Nanobody substitutions against a Devosia polyketide cyclase

The surface that this nanobody covered on the Devosia polyketide cyclase was made of strands and loops rich in alanine, proline, leucine and isoleucine. It also included a tryptophan, some charged residues and a helix carrying glutamines.

Target sequence: MTTDDTVRIEDTLAWRFAGEGRLDPSAPVAASGHIEIARAPEVVWRLLHDVTNWPDIRADVQDVVVLDGGAFTWSAGPIPVRSRFVLTEPGCTLTWCTLAAGLEAVHVYHFEAVGSGTRLDAAESMSGPLAGPAISSAQLQSQIASWLEGIKALAETR

Starting nanobody: DVQLVESGGGLVQPGGSLRLSCAASGFSSSVKLLGWFRQAPGKEREFIGAISLSDGSTFYAVSVKGRFTISRDNSKNTLYLQMNSLRPEDTAVYYCAAIVEAGDDGLPLFYWGQGTLVTVSS

Folding the sequences together gives this model.
């Protein structure tokens, strides 16, 4: 009963695309951005991979619980969220997928050394019944930009 | 201010049907969708479906597609959820929601009603 009706994150297209290091090309919502951070790629990567840092990046992140296999749960304000890291190549690549509130997301992050700092390239796609109706690509673009600024601020003050 | 009041919950046998209502008022033009969610004991609140206030388009979770139907009356102040072919796993508190399009800093915002209990049991 519960196993038949429960969407497992590894059975989703988001999980597959995250494992391929790319966005879902059929997703109705997608955006990307980049930022330069005055810290080495390994430092920025570890900061982001440690999800217990996420409340310090974005204030509405709460109730972070780290689980086995790269899985974690958290809340975006009142919205429960399930996520799982898929590609974890320290200092180079971090991908994860997310299920929440009628949305399914793929996150693809690349870290490149630029001098003694990092260029962080972030891309995200969203599908599911509320992608488009409740969040647009323009809104996602603004959220990525704000998220990247939060990562930069945290990384550069530590 | 936003008011969402659900009604129509109750006890129904497996295979049966039930229609939920939500009286919805007091929300701004930033509300783009009205929808239904449910929360079973010990589980996270689950999206069921939504209807667009602008064009009437409907959106459903895979778990209920084909069994549940969302509609809205001509006055646009009452949202309905018709539930057919009910199963014990549909047992939950059902919430009406007003859904505000996502802002710059987060996921879409949700305004919730108080909920109405649906129990599917023989």
């Amino acid at each position: 009963m519960t196993t038949d009706d429960t969407v497992r994150i590894e059975d989703t297209l988001a999980w597959r695309f995250a494992g391929e290091g790319r966005l879902d090309p059929s997703a109705p919502v997608a955006a990307s951005g980049h930022i330069e951070i005055a810290r080495a790629p390994e430092v920025v990567w570890r900061l982001l991979h440690d999800v217990t840092n996420w409340p310090d990046i974005r204030a509405d992140v709460q109730d972070v619980v780290v689980l086995d296999g790269g899985a974690f749960t958290w809340s975006a304000g009142p919205i429960p969220v399930r996520s799982r890291f898929v590609l974890t190549e320290p200092g180079c690549t971090l991908t994860w997928c997310t299920l929440a509130a009628g949305l399914e997301a793929v996150h693809v992050y690349h870290f490149e050394a630029v001098g003694s700092g990092t260029r962080l390239d972030a891309a995200e796609s969203m599908s599911g019944p509320l992608a488009g109706p409740a969040i647009s690509s323009a809104q996602l673009q603004s959220q990525i930009a704000s998220w990247l600024e939060g990562i930069k601020a945290l990384a550069e003050t530590r | 201010d936003v008011q969402l009041v659900e009604s129509g919950g109750g006890l129904v046998q497996p295979g049966g049907s039930l229609r939920l209502s939500c009286a919805a008022s007091g929300f701004s033009s930033s509300v783009k969708l009205l929808g239904w969610f449910r929360q079973a004991p010990g589980k996270e609140r689950e999206f069921i479906g939504a209807i667009s206030l602008s064009d009437g388009s409907t959106f459903y979770a895979v778990s209920v597609k084909g069994r549940f139907t969302i509609s809205r009356d001509n006055s646009k102040n009452t949202l309905y959820l018709q539930m057919n072919s009910l199963r014990p796993e549909d047992t939950a508190v059902y919430y009406c929601a007003a859904i505000v399009e996502a802002g710059d800093d987060g996921l879409p915002l949700f305004y919730w009603g108080q909920g109405t209990l649906v129990t599917v049991s023989s």

All structures here were modelled, and every statement about binding is a prediction from those models rather than a measurement. Residues are numbered sequentially along each chain, not by an antibody scheme. Each trial was built on and compared with the baseline, meaning the best design up to that point.

Trial 1 was p.Phe59Tyr/p.Gly106Ile/p.Phe110Met. In CDR2, Phe59 had rested on target Pro129 and Pro133. In CDR3, Gly106 had made a backbone hydrogen bond to target Gln143, and Phe110 had touched target Ile79 and Ala101. Computed binding went up sharply, and this became the baseline. Ile106 lay against target Arg58, Asp60, Trp74 and Ala76, with a backbone hydrogen bond to Asp60, while Tyr59 kept Pro133 and Met110 kept Ile79. Elsewhere, binder Lys43 gained a salt bridge to target Asp5. Filling the space beside Trp74 plausibly helped, although the substitutions were not tested separately.

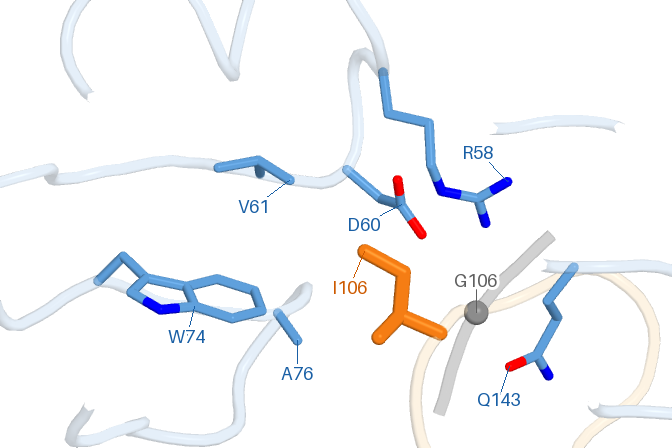
The p.Gly106Ile site, with the old residue gray, the new one orange, and target residues including Arg58, Asp60 and Trp74 blue. Dashes in these pictures mark polar contacts in a single prediction; the text goes by what most predictions agree on, which may be fewer bonds.

Trial 2, p.Asp105Arg, replaced an aspartate that sat near target Asp60 and made a backbone hydrogen bond to target Gln143. Computed binding went up, and the substitution was carried forward. Arg105 kept that bond without forming a salt bridge, so the likely benefit was relief of repulsion between neighbouring negative charges.

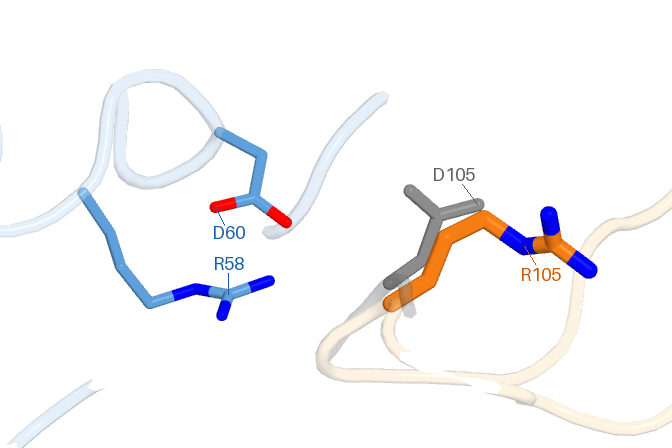
The p.Asp105Arg site with target Arg58 and Asp60.

Trial 3, p.Pro108Arg, changed a CDR3 proline that lay against target Ala134. Computed binding went down steeply. The variant could not be placed reliably on the target, leaving no contacts to interpret. A long, charged side chain may have fitted poorly against this nonpolar spot, and the loop also lost proline's restraint on its backbone.

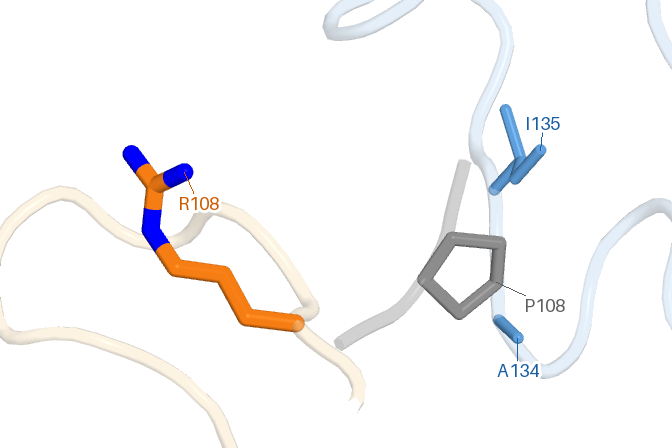
The p.Pro108Arg variant laid onto the earlier pose, beside target Ala134 and Ile135.

Trial 4 was p.Ala102Thr/p.Pro108Arg. Binder Ala102 had touched target Ile135 and shared a backbone-to-backbone hydrogen bond with target Ala134, the residue under Pro108. Computed binding again went far down, with no dependable bound arrangement. Threonine did not rescue the arginine variant, and its own effect could not be judged.

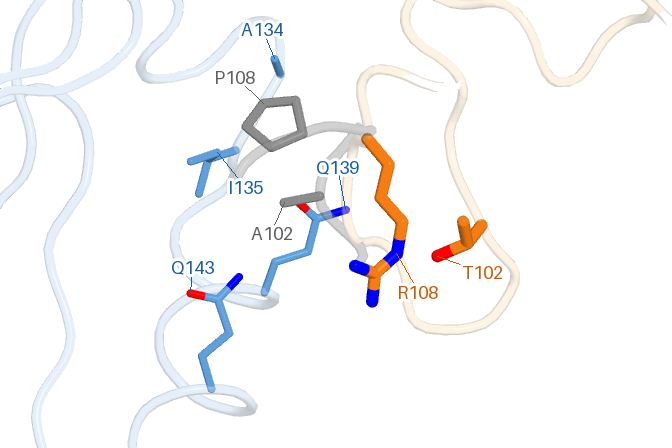
The p.Ala102Thr/p.Pro108Arg variant laid onto the earlier pose, with target Ala134, Ile135, Gln139 and Gln143.

Trial 5, p.Pro108Val, put a small hydrophobic residue in place of the proline on target Ala134. Computed binding went down by a wide margin. Val108 still touched Ala134 and also reached target Ile79, but binder Tyr59 and Glu101 lost their packing against target Pro129 and Gln139, respectively. Nonpolar contact alone was apparently insufficient, which suggested that proline also shaped the loop.

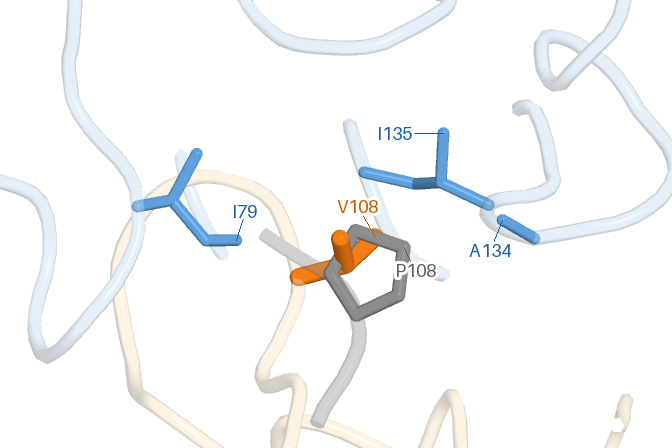
The p.Pro108Val site with target Ile79, Ala134 and Ile135.

Trial 6 was p.Tyr59Trp/p.Asp104Tyr. In the baseline, Tyr59 covered target Pro129 and Pro133, and Asp104 had a backbone hydrogen bond to target Arg58. The pair sent computed binding down. Both new residues preserved those interactions, but packing was lost elsewhere, including that of binder Leu33 on target Ala134. The larger rings may have shifted the fit while adding no partners.

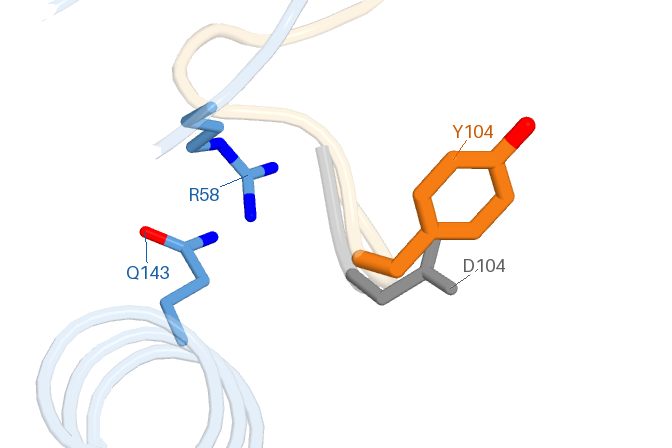
The p.Asp104Tyr site with target Arg58 and Gln143.

Trial 7 was p.Ile99Phe/p.Glu101Gly. Ile99 had only grazed target Leu130 and Ala134, whereas Glu101 had leaned on target Ala134 and Gln139 and hydrogen bonded to the latter. Computed binding went down heavily. Phe99 settled against Leu130, but Gly101 hardly reached Ala134, and binder Gly103 lost its backbone hydrogen bond to target Gln143. Glycine may have loosened CDR3, though the bulkier phenylalanine could also have contributed.

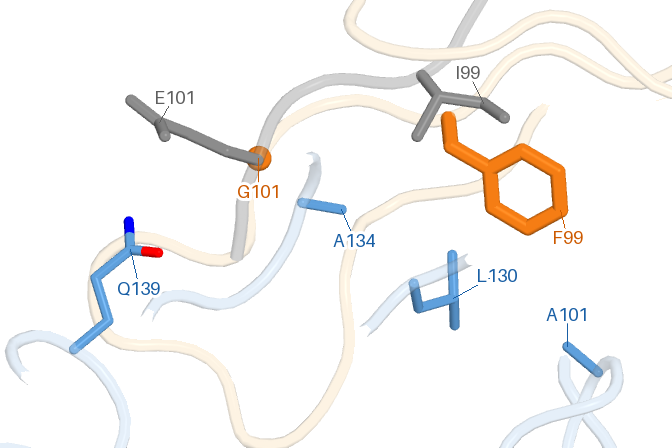
The p.Ile99Phe/p.Glu101Gly sites with target Ala101, Leu130, Ala134 and Gln139.

Trial 8 was p.Ile106Glu/p.Met110Phe. Ile106 had contacted target Arg58, Asp60, Trp74 and Ala76, and Met110 had touched target Ile79. Computed binding stayed about level, so the baseline was retained. Glu106 packed against only Arg58 and Trp74 but formed a salt bridge with Arg58 and a backbone hydrogen bond to Asp60. Phe110 spread across target Ile79, Ala101 and Leu130. Both substitutions may have been neutral, or one may have offset the other.

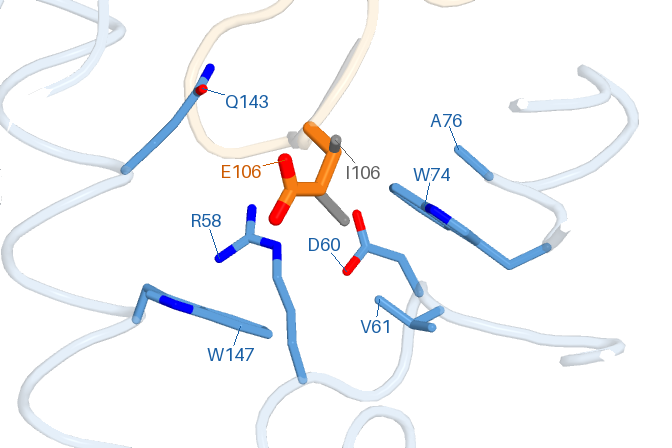
The p.Ile106Glu site with target residues including Arg58, Asp60, Trp74 and Ala76.

Trial 9, p.Pro108Ser, exchanged the proline on target Ala134 for a small polar residue. Computed binding went down sharply. Ser108 merely brushed target Ile79, and binder Tyr59 came off target Pro129. Since small, hydrophobic and charged replacements had all fared badly, loss of the proline ring was the simplest shared explanation.

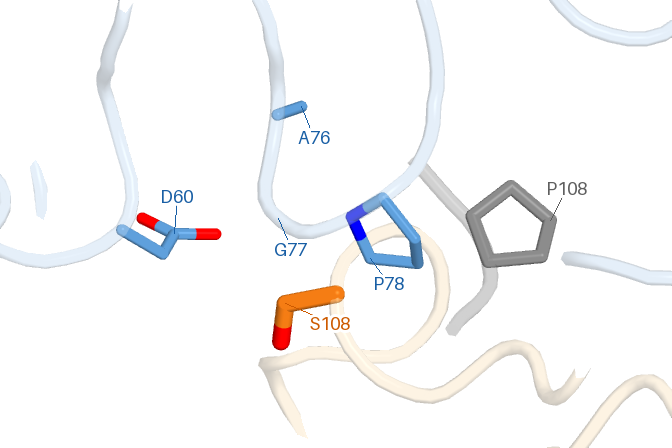
The p.Pro108Ser site, with the old binder laid onto the new pose, near target Asp60, Ala76, Gly77 and Pro78.

Trial 10 was p.Glu101Pro/p.Met110Phe. Glu101 had touched target Ala134 and hydrogen bonded to target Gln139, while Met110 had rested on target Ile79. Computed binding went up, and both substitutions entered the baseline. Pro101 kept Ala134 but gave up Gln139, and Phe110 covered target Ile79, Ala101 and Leu130. A stiffer loop, broader aromatic packing or both could have outweighed the lost hydrogen bond.

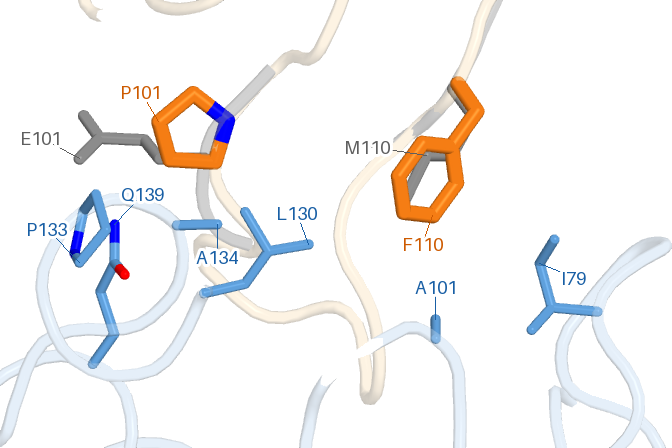
The p.Glu101Pro/p.Met110Phe sites with target residues including Ile79, Leu130, Ala134 and Gln139.

Trial 11 was p.Tyr59Asn/p.Gly103Arg/p.Ile106Leu. Tyr59 had lain on target Pro129 and Pro133, Gly103 had made a backbone hydrogen bond to target Gln143, and Ile106 had touched target Arg58, Asp60 and Trp74. Together they brought computed binding down. Asn59 lost Pro133, and Arg103 lost the hydrogen bond and only skimmed the target helix, while Leu106 kept isoleucine's partners. The losses at binder positions 59 and 103 therefore seemed the likelier causes.

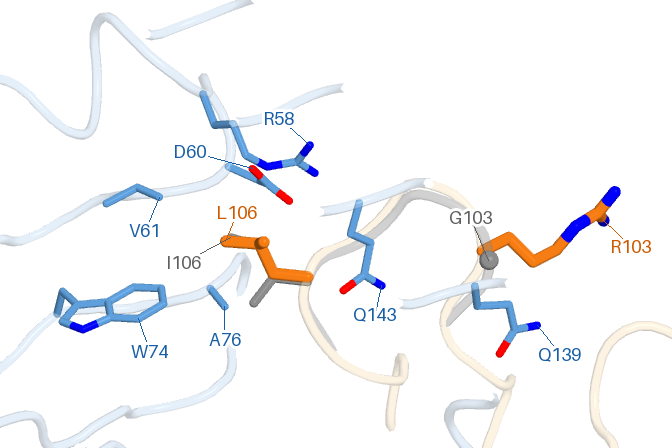
The p.Gly103Arg/p.Ile106Leu sites with target residues including Arg58, Trp74, Gln139 and Gln143.

Trial 12, p.Arg105Tyr, replaced an arginine whose contact was a backbone hydrogen bond to target Gln143. Computed binding went down. Tyr105 kept the bond and added packing against target Asp60, so the contacts alone did not explain the drop. A preference for positive charge near Asp60 would fit arginine's advantage over both tyrosine and aspartate.

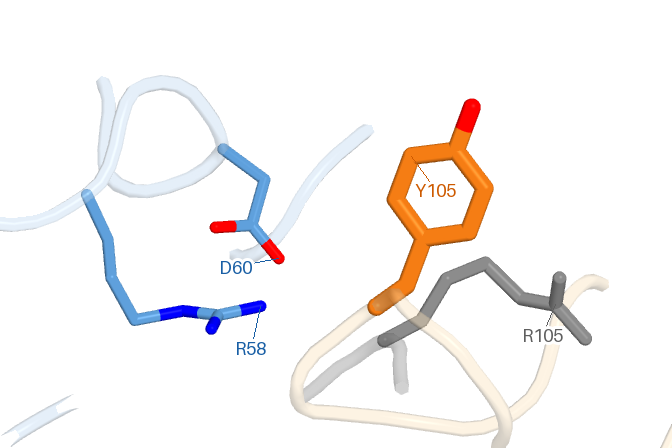
The p.Arg105Tyr site with target Arg58 and Asp60.

Trial 13, p.Leu33Pro, changed a CDR1 leucine that sat against target Pro133. Computed binding went far down, and no trustworthy model of the complex emerged. Proline lacks a backbone amide hydrogen and may have distorted the strand leading out of CDR1, besides removing leucine's reach.

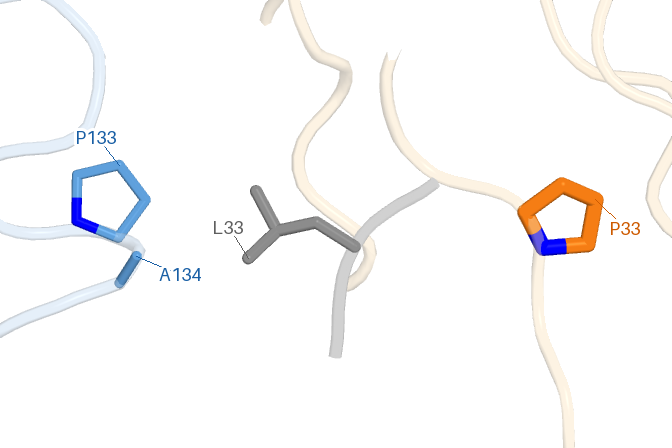
The p.Leu33Pro variant laid onto the earlier pose, beside target Pro133 and Ala134.

Trial 14 was p.Pro101Gly/p.Leu107Tyr. Pro101 had touched target Ala134, and Leu107 had nestled among target Ala76, Ile79 and Ala100. With this pair, computed binding went down. Gly101 made only glancing contacts, while Tyr107 lost Ile79 and extended to target Val81, Leu103 and Met126. Added flexibility at binder position 101 would agree with trial 7, but neither trial isolated the glycine.

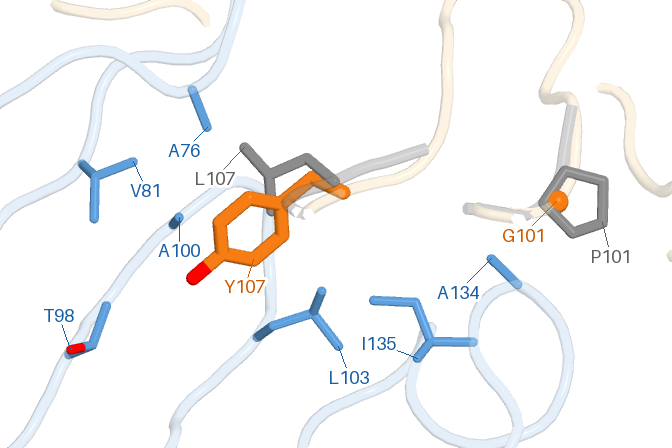
The p.Pro101Gly/p.Leu107Tyr sites with target residues including Ala76, Val81, Leu103 and Ala134.

Trial 15 was p.Ile106Leu/p.Pro108Arg. Ile106 had met target Arg58, Asp60 and Trp74, and Pro108 had covered target Ala134 and Ile135. Computed binding went down a long way. Leu106 touched Trp74 and made a backbone hydrogen bond to Asp60, but Arg108 found no stable partner. Given trial 3, replacing the proline was probably the main cause.

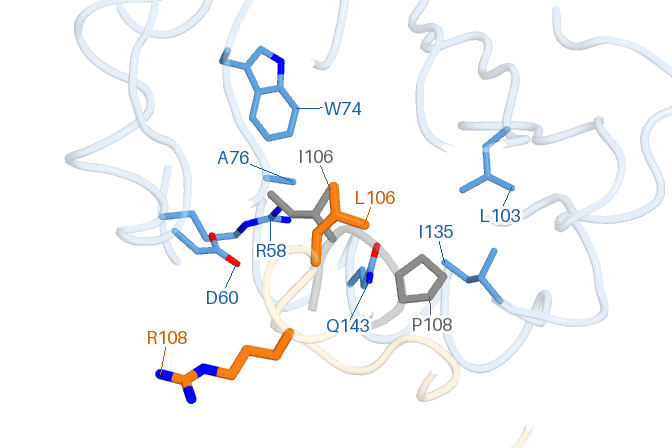
The p.Ile106Leu/p.Pro108Arg sites with target residues including Asp60, Trp74 and Ile135.

The best design overall came from trial 10, with a confidently modelled interface and computed binding far above the start. It carried p.Phe59Tyr/p.Glu101Pro/p.Asp105Arg/p.Gly106Ile, with position 110 back at phenylalanine.

Final nanobody: DVQLVESGGGLVQPGGSLRLSCAASGFSSSVKLLGWFRQAPGKEREFIGAISLSDGSTYYAVSVKGRFTISRDNSKNTLYLQMNSLRPEDTAVYYCAAIVPAGDRILPLFYWGQGTLVTVSS

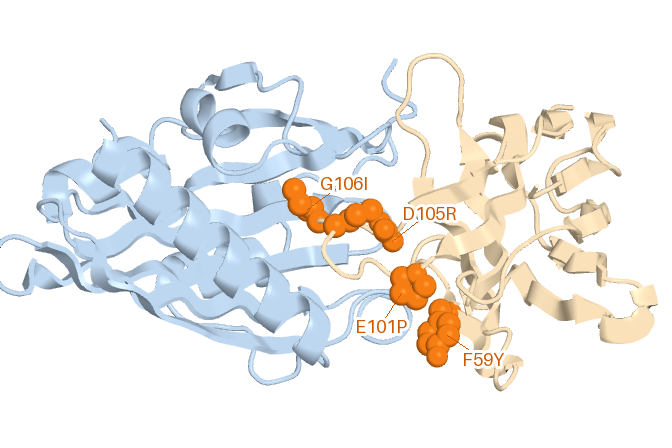
The final complex, with the target pale blue, the binder pale orange and side chains that differ from the start as orange spheres.

Against this target, the predictions favored a well-restrained CDR3 with a hydrophobic face. The clearest preference was for binder Pro108 over target Ala134 and Ile135. Single substitutions also supported Leu33 on target Pro133 and Arg105 near target Asp60. Combined substitutions pointed, less certainly, to an aliphatic side chain at 106 beside target Trp74, Leu107 and Phe110 around target Ile79, proline at 101, and tyrosine at 59 over the target's loop prolines. Binder residues 102 to 105 supplied backbone hydrogen bonds. In the unvaried framework, Phe47 and Trp112 added packing, and Glu44 paired with target Arg82. The predictions disfavored replacing binder Pro108, proline at 33, and aspartate or tyrosine at 105, along with combinations that put glycine at 101 or bulky residues at 103 or 104.